# Designing a minibinder for the UPF0102 protein AR543_11130

The target is the UPF0102 protein AR543_11130 from Paenibacillus.

Target sequence: MAAACTARDEQQEERQDNRKLKGRIAEDTAAYYLDQQGYEILTRNWRCRSGELDIIAAVNGVIVIVEVRSRSGITHGTAAESVDWRKQRQVRETAEVYAHCMNQHHQRFRYDVISIQMNSAYQVTELEHIIEAF

Starting binder sequence: QSSSSSRRRRIRFESFADLLRFFKEGGASSERLSRFAFFGFLSFFFFRLEQAGGEEAEEELAEFFASVEEVLDEEELEEFLSLIEELLRKAQ

The two are predicted to dock like this:
């Protein structure tokens, strides 16, 4: 029988971890946007030892790996919203594992970024979708 | 080439009401819209009210609820409020 992972103090951590909630808001907003744009959401937060994929979607026969970034405050050049080389490599490696596990290795893959801007009250003020970001 | 320009879409929202309207006009179901408004409340509740106090936070909260009431219909608003009520009950 699956071990009862103790009823830990997850509730306290969730209340204390503003970054996790901010990330969830951004990811939900991005998923909702993609659905409206005609994408089919296949799964979210897919994880293996190589890393985690935020959103895996499909459109026009292409598997789209979408990395969701959230930001608040001043961020110029949008390079800060870009996925750096190490993260890009991690995402690609994780997507290869996904493709193998899900028998999708024959499919075309595309890598997008969705950047979510929030104000100081964590309300979404801007969404930017960068198709084929990397 | 038709793909020469950046494949970049940018949407700005002047208020929370603008964001809610964007999703409502895009065909969001009533349930999805109520839950999205609830996530907006979570952001405000956990990040703003705990850090700010007094008159400024109360005004911002009033503006947030006004935005939700502006866009959600009666059924959607009832669902939204029930989610908030459950959250506040658990927080006590």
């Amino acid at each position: 029988m699956a071990a009862a992972c103790t009823a830990r103090d997850e509730q306290q951590e969730e209340r204390q971890d503003n970054r996790k909630l901010k990330g969830r808001i951004a990811e939900d907003t991005a998923a909702y946007y993609l659905d409206q744009q005609g994408y089919e959401i296949l799964t979210r937060n897919w994880r293996c030892r190589s890393g985690e994929l935020d959103i895996i979607a499909a459109v026009n026969g292409v598997i789209v790996i979408v990395e969701v970034r959230s930001r608040s405050g001043i961020t110029h050049g949008t390079a800060a919203e870009s996925v750096d080389w190490r993260k890009q490599r991690q995402v690609r490696e994780t997507a290869e594992v996904y493709a193998h596990c899900m028998n999708q290795h024959h499919q075309r893959f595309r890598y997008d970024v969705i950047s979510i801007q929030m104000n100081s009250a964590y309300q979404v003020t801007e969404l930017e979708h960068i198709i084929e970001a990397f | 080439q038709s793909s020469s320009s950046s494949r970049r879409r940018r949407i700005r929202f002047e208020s929370f009401a603008d964001l809610l309207r964007f999703f409502k006009e895009g065909g969001a179901s009533s349930e999805r819209l109520s839950r999205f408004a609830f996530f907006g409340f979570l952001s405000f509740f956990f990040f703003r009210l705990e850090q700010a106090g007094g008159e400024e936070a109360e005004e911002e909260l009033a503006e947030f609820f006004a935005s939700v009431e502006e866009v959600l219909d009666e059924e959607e608003l009832e669902e939204f409020l029930s989610l908030i009520e459950e959250l506040l009950r658990k927080a006590q």

Every structure and every change in binding described here is a computer prediction, and none has been measured.

## The binder's first helix and strand

True or false: with Gly26 to Phe in its first helix, is the binder predicted to bind less well than the starting design? True, it is. Gly26 only grazes the target's Gln36, whereas the phenyl ring rests against it. The added contact brings no benefit, perhaps because this spot suits glycine's small size or flexible backbone. The starting design remains the incumbent, the best design so far.

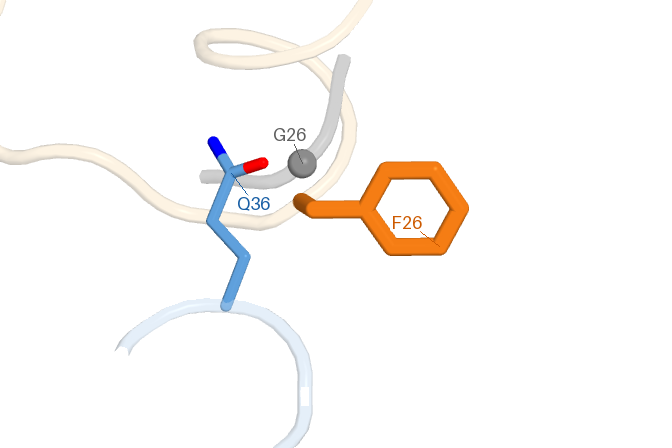
Gly26 to Phe beside the target's Gln36, with the old side chain in gray, the new one in orange and target residues in blue. In every panel, a dashed line is a polar contact in that particular model; some don't hold up in repeat predictions, and the text doesn't count them.

After Phe13 to Asp in the strand, how well is the binder expected to bind? Probably far less well than before. Phe13 lies against the target's Val124 and Thr125 and makes a backbone hydrogen bond with Thr125. The variant cannot be placed reliably on the target, so its contacts are unknown. Plausibly, a short, charged side chain with little taste for strands spoils both the packing and the pairing. The mutation is dropped.

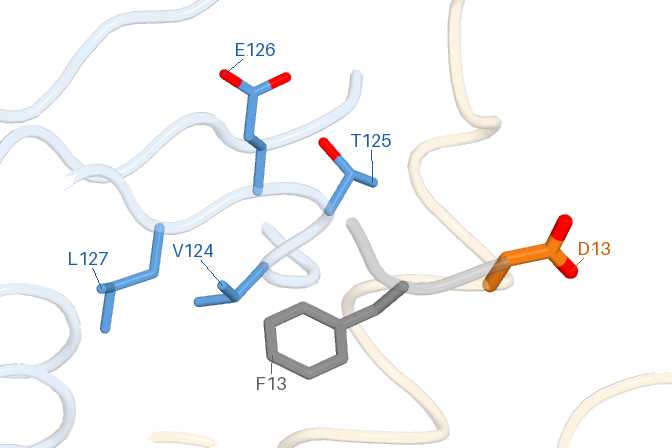
Phe13 to Asp, laid onto the earlier design's pose, with the target's Val124, Thr125, Glu126 and Leu127.

## The second helix and the charges along the strand

Is Phe39 to Leu, in the second helix, likely to harm binding? No, it is predicted to help. Phe39 only skims the target's Ile25 and Asp28, while Leu39 settles against Asp28. A smaller, more flexible nonpolar side chain may fit this target helix better than a rigid ring does. The variant becomes the incumbent.

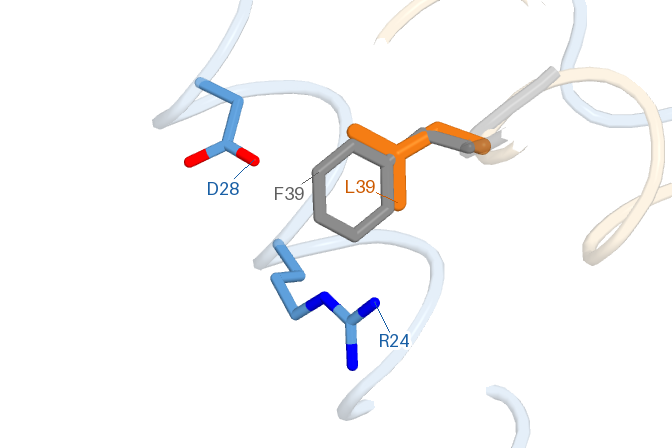
Phe39 to Leu near the target's Arg24 and Asp28.

What does Phe36 to Tyr, in the same helix, do to target engagement? The prediction is stronger engagement. Phe36 already packs against the target's Thr29 and Tyr32. Tyrosine keeps both contacts and adds a hydrogen bond to Thr29. The two side chains differ only by a hydroxyl, so that bond is the likely source of the gain. Tyr36 is carried forward.

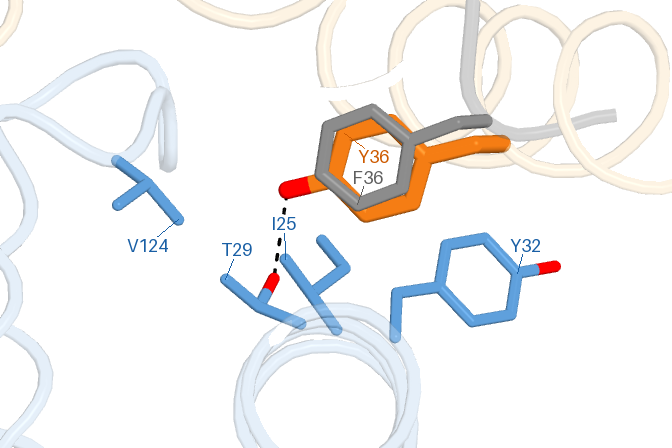
Phe36 to Tyr among the target's Ile25, Thr29, Tyr32 and Val124.

True or false: with Arg8 to Glu in the strand and Phe16 to Glu in the first helix, does predicted binding fall below the incumbent's? True, it does. Arg8 forms salt bridges with the target's Glu81 and Glu128. Glu8 still touches the target's Ile130 but sets a negative charge beside Glu128. Glu16 loses the faint contact Phe16 has with the target's Gln123, and the binder's Arg7 loses hydrogen bonds to the target backbone. Charge repulsion is a reasonable suspect, though neither mutation is tested alone. Both are discarded.

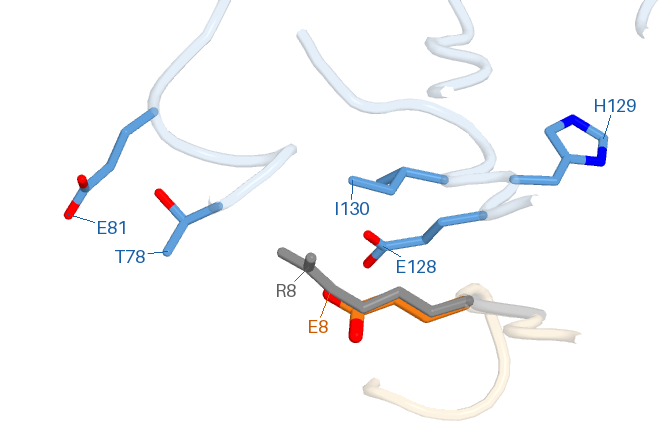
Arg8 to Glu with the target's Thr78, Glu81, Glu128, His129 and Ile130.

After Ser43 to Asp in the second helix, how well should the binder bind? Probably much less well. Ser43 sits against the target's Tyr122, whereas Asp43 meets its Leu21 and Ile25. Burying a carboxylate among such nonpolar groups would cost it water without supplying a counter-charge. Farther away, the binder's Arg7 loses hydrogen bonds to the target backbone and its Ile11 leaves the target's Tyr33. Ser43 stays.

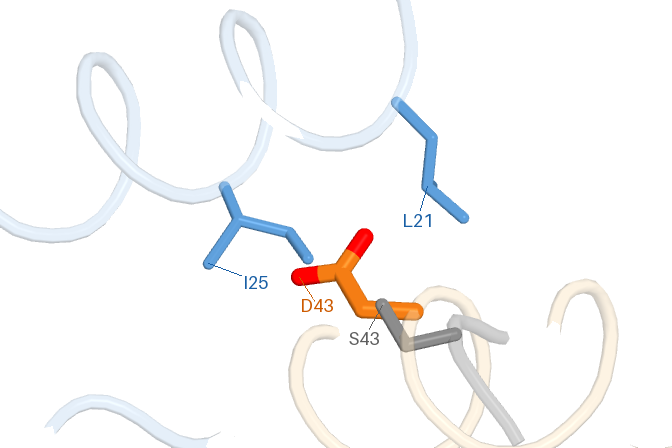
Ser43 to Asp by the target's Leu21 and Ile25, with the old binder laid onto the new pose.

## The opening loop, the strand and the middle of the second helix

Are Arg9 to Thr in the strand and Leu49 to His in the second helix likely to be harmful together? No, the pair is predicted to be beneficial. Thr9 gives up the hydrogen bond from Arg9 to the target's Gln37 but keeps the backbone bond with its His129. Leu49 has no lasting target contact, and His49 just reaches the target's Glu14. These contacts do not explain the gain. Threonine's preference for strands may help, but the credit cannot be divided. Both mutations join the incumbent.

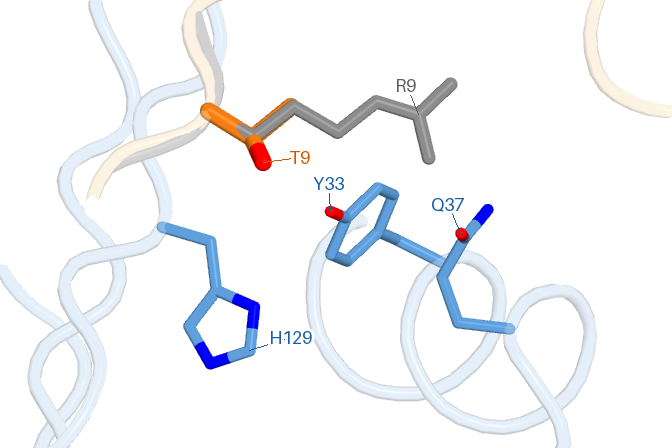
Arg9 to Thr with the target's Tyr33, Gln37 and His129.

How is Leu42 to Met, in the second helix, predicted to affect engagement? Probably hardly at all. Leu42 packs against the target's Leu21, and methionine touches it more lightly. In the opening loop, the binder's Ser6 and Arg7 pick up contacts with the target's Glu132 and Ile131, respectively. One nonpolar side chain seems able to stand in for the other, and the incumbent keeps Leu42.

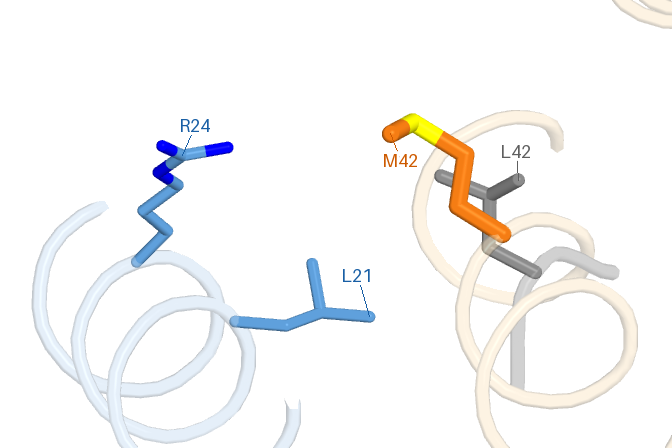
Leu42 to Met beside the target's Leu21 and Arg24.

True or false: with Ser4 to Glu and Arg7 to Gly in the opening loop, plus Ser43 to Asp, is the binder expected to bind less well than the incumbent? True, and by a wide margin. Neither residue at position 4 holds a contact with the target. Gly7 keeps the backbone hydrogen bond with the target's Ile131 but loses the salt bridge to its Glu132. Asp43, like Ser43, lightly touches the target's Leu21, Ala121 and Tyr122. Having done so badly alone, the aspartate is the leading suspect. None of the three is kept.

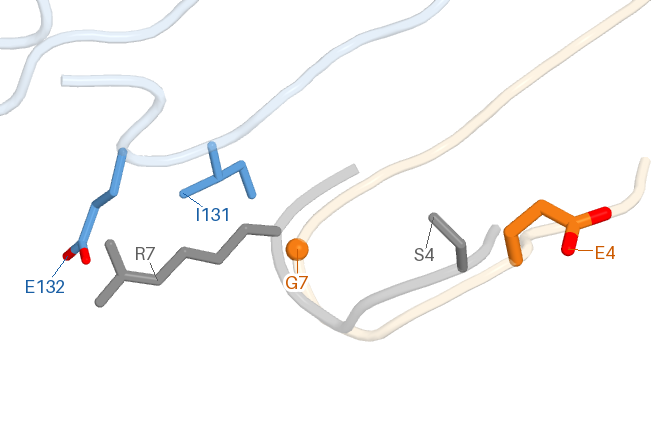
Arg7 to Gly and Ser4 to Glu, shown with the target's Ile131 and Glu132.

After Ser43 to Asp alone, now on the current incumbent, how well does the binder bind in the model? Again, far less well. Ser43 brushes the target's Leu21, Ile25, Ala121 and Tyr122, while Asp43 presses against Tyr122. The aspartate's neighbors vary between rounds but the penalty persists, which suggests that this largely nonpolar site is a poor home for its charge. The incumbent is unchanged.

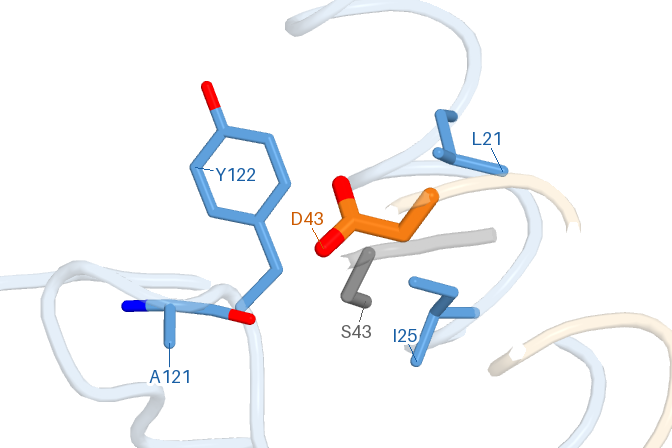
Ser43 to Asp among the target's Leu21, Ile25, Ala121 and Tyr122.

Is the combination of Arg7 to Gly with Gly40 to Val and Arg48 to Lys, both in the second helix, likely to be harmful? No, it is predicted to improve binding. Gly7 again trades away the salt bridge to the target's Glu132 while keeping the backbone bond. Gly40 makes no stable target contact, but Val40 reaches lightly to the target's Ile25, Ala121, Tyr122 and Gln123. Position 48 has no regular contact before or after.

The binder's Tyr36 also gains packing on the target's Ile25 and Asp28, while its Leu39 leaves Asp28 and its Phe23 leaves the target's Tyr33. Valine may be filling a gap, though no variant isolates it. All three mutations are carried forward.

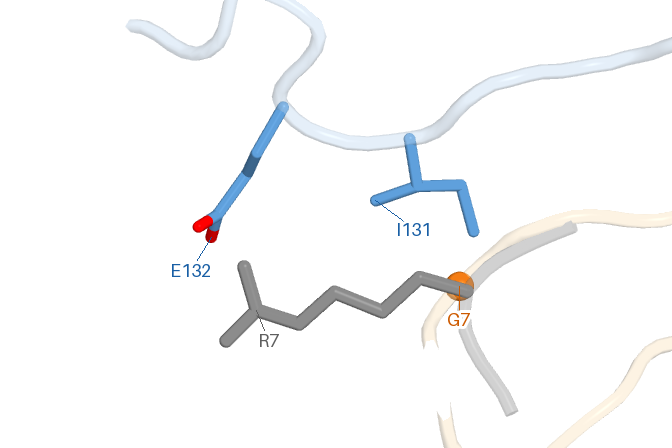
Arg7 to Gly next to the target's Ile131 and Glu132.

What consequence does Leu42 to Met have for engagement in this new incumbent? Probably none of note. This time methionine packs against the target's Leu21 as leucine does, and the binder's Leu39 gains contact with the target's Ile25. Either nonpolar side chain appears adequate, so Leu42 remains.

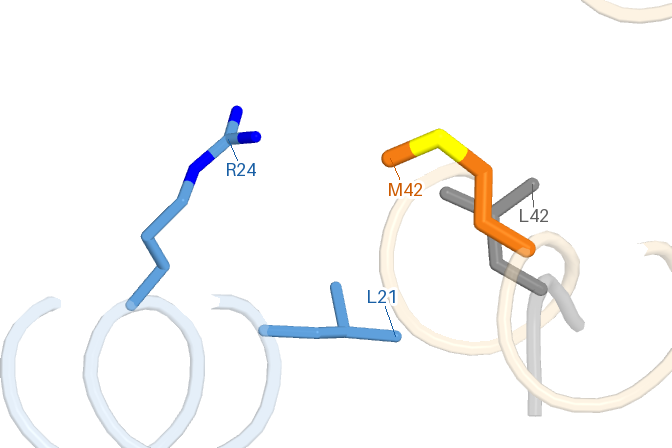
Leu42 to Met with the target's Leu21 and Arg24.

True or false: with Thr9 to Tyr, does the binder no longer match the incumbent's predicted binding? False, it binds about as well. Both residues make the backbone hydrogen bond with the target's His129, and the ring adds no contact of its own. Extra packing by the binder's Leu39 and Phe47 brings no clear gain. Position 9 seems to work mainly through its backbone, and Thr9 is retained.

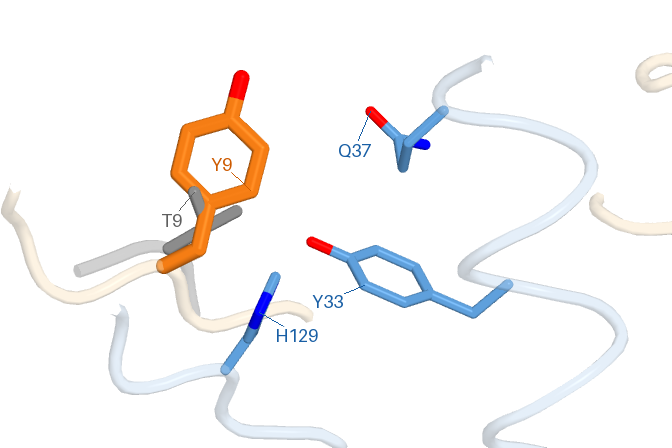
Thr9 to Tyr near the target's Tyr33, Gln37 and His129.

## Arginines, aromatic rings and the rim of the interface

After Arg32 to Ser and Tyr36 to Phe, both in the second helix, how well is the binder expected to bind? Probably far less well. Ser32 still touches the target's Tyr32 but cannot replace the salt bridge from Arg32 to the target's Asp35. Phe36 stays against the target's Ile25, Asp28 and Tyr32, yet loses both the hydrogen bond and the packing with its Thr29. The earlier gain from Phe36 to Tyr suggests that the missing hydroxyl explains part of the drop, while the salt bridge's share is unknown. Both mutations are rejected.

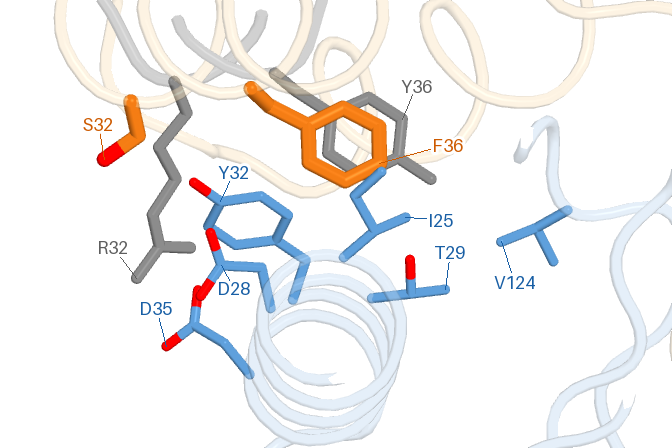
Tyr36 to Phe and Arg32 to Ser with the target's Ile25, Asp28, Thr29, Tyr32, Asp35 and Val124.

Are Arg10 to Tyr in the strand, Phe22 to Gly in the first helix and Phe47 to Tyr in the second likely to harm binding? Yes, together they are predicted to be harmful. Arg10 lies across the target's Glu126 and Glu128, whereas Tyr10 contacts only Glu126, albeit with a hydrogen bond. Gly22 keeps a backbone hydrogen bond to the target's Gln36 but loses the ring's packing on it and on Tyr33. Tyr47 holds the target's Tyr122 and lets go of its Asn18. Each position gives something up, so any could contribute. The incumbent stands.

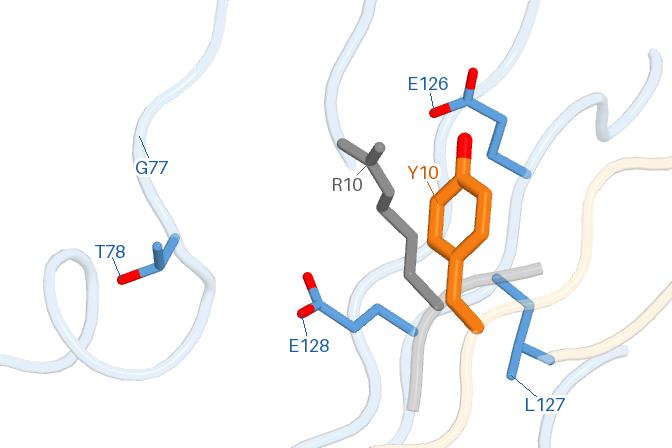
Arg10 to Tyr with the target's Gly77, Thr78, Glu126, Leu127 and Glu128.

What do you predict for engagement after Arg10 to Gly, Leu42 to Pro and, in the third helix, Phe64 to Met? Probably weaker engagement. Gly10 has no side chain to lay on the target's glutamates and only skirts its Leu127 and Glu128. Pro42 loses contact with the target's Leu21, while position 64 stays in slight contact with its Gln123. The binder's Phe16 and Tyr36 also shed some packing, although its Phe23 gains contacts. Glycine can loosen a strand and proline can disrupt a helix, so either may be responsible. The set is dropped.

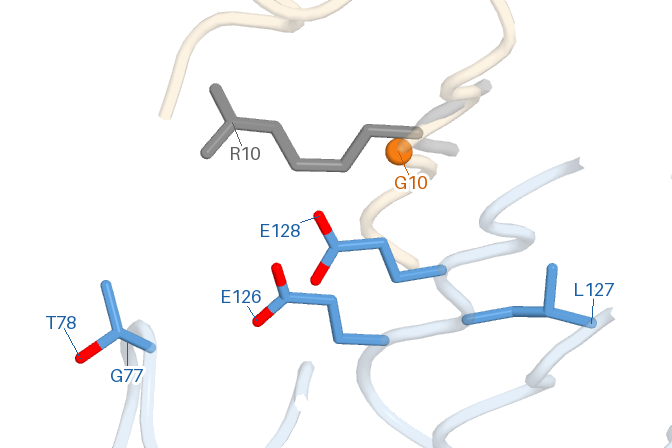
Arg10 to Gly with the target's Gly77, Thr78, Glu126, Leu127 and Glu128.

True or false: with Gly26 to Ser, is the binder predicted to fall short of the incumbent? True, it is. Serine packs against the target's Gln36, which glycine scarcely reaches. Meanwhile the binder's Phe22 loses its backbone hydrogen bond to Gln36, and its Arg35 comes near the like charge of the target's Arg24. Both a large and a small replacement have now lost ground, suggesting that this position favors having no side chain. Gly26 stays.

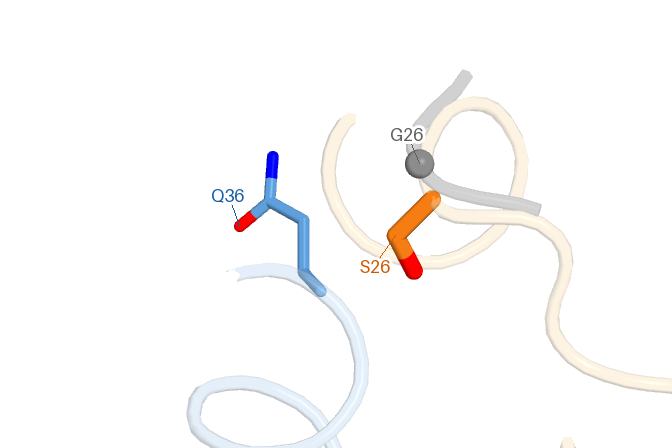
Gly26 to Ser beside the target's Gln36.

After Arg10 to Tyr and Phe16 to Gln, how well should the binder bind? Probably much less well than before. Tyr10 again forms a hydrogen bond to the target's Glu126 and loses its Glu128. Gln16 packs against the target's Gln123 just as Phe16 does. Elsewhere, despite new contacts from the binder's Phe23 and Leu39, its Leu19 leaves the target's Val124 and its Phe47 leaves the target's Tyr122. Phe16 may support the surrounding packing, and Arg10 may suit its acidic neighbors, but this round cannot separate the two. Neither mutation is kept.

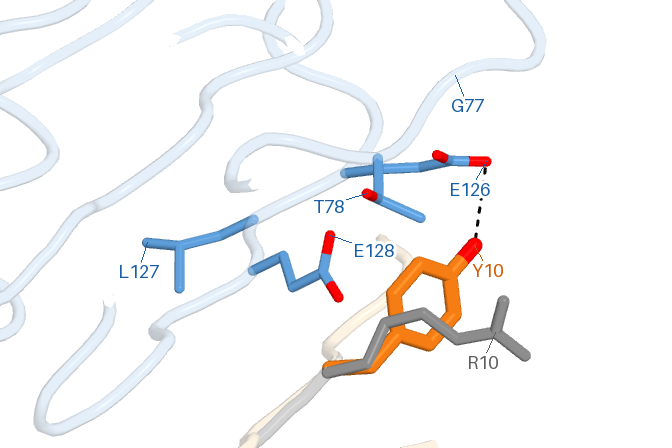
Arg10 to Tyr shown with the target's Gly77, Thr78, Glu126, Leu127 and Glu128.

## The whole interface

The best design overall carries Arg7 to Gly, Arg9 to Thr, Phe36 to Tyr, Phe39 to Leu, Gly40 to Val, Arg48 to Lys and Leu49 to His. It is predicted to bind far better than the starting design, and its interface is modelled with confidence.

Final binder sequence: QSSSSSGRTRIRFESFADLLRFFKEGGASSERLSRYAFLVFLSFFFFKHEQAGGEEAEEELAEFFASVEEVLDEEELEEFLSLIEELLRKAQ

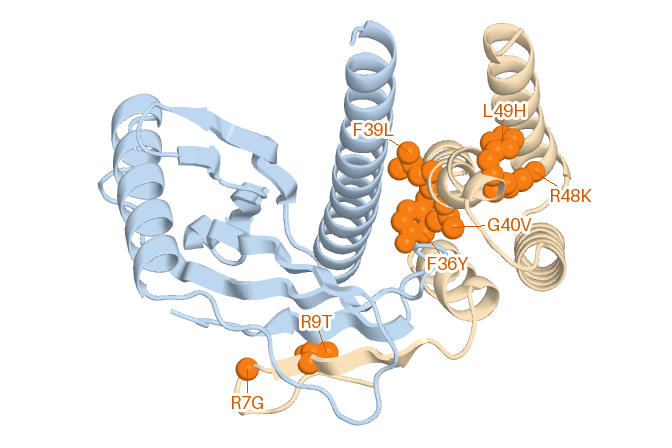
The final complex, with the target in pale blue, the binder in pale orange and the side chains that differ from the start as orange spheres.

The predictions favor a binder that pairs with the target's strand, with backbone hydrogen bonds from binder positions 7, 9, 11 and 13 to the target's Ile131, His129, Leu127 and Thr125. Position 9 accepts threonine or tyrosine, while position 13 favors its phenylalanine over aspartate. Arginines at binder positions 8, 10 and 12 complement the target's Glu126 and Glu128, although the evidence for 8 and 10 comes from combined mutations and 12 is untested.

Against the target's helix, the predictions favor tyrosine at binder position 36 for its hydrogen bond to the target's Thr29, leucine at 39, and leucine or methionine at 42. The best design also has Arg32 paired with the target's Asp35, and surrounding packing from the binder's Phe16, Leu19, Phe22, Phe23, Phe44 and Phe47. Position 43 suits a small, uncharged serine, which in the final model forms a hydrogen bond to the backbone of the target's Ala121.

Above all, the predictions argue for avoiding aspartate at binder positions 13 and 43. They also favor leaving Gly26 alone and, less certainly, keeping acidic side chains away from the target's glutamates and proline out of the second helix.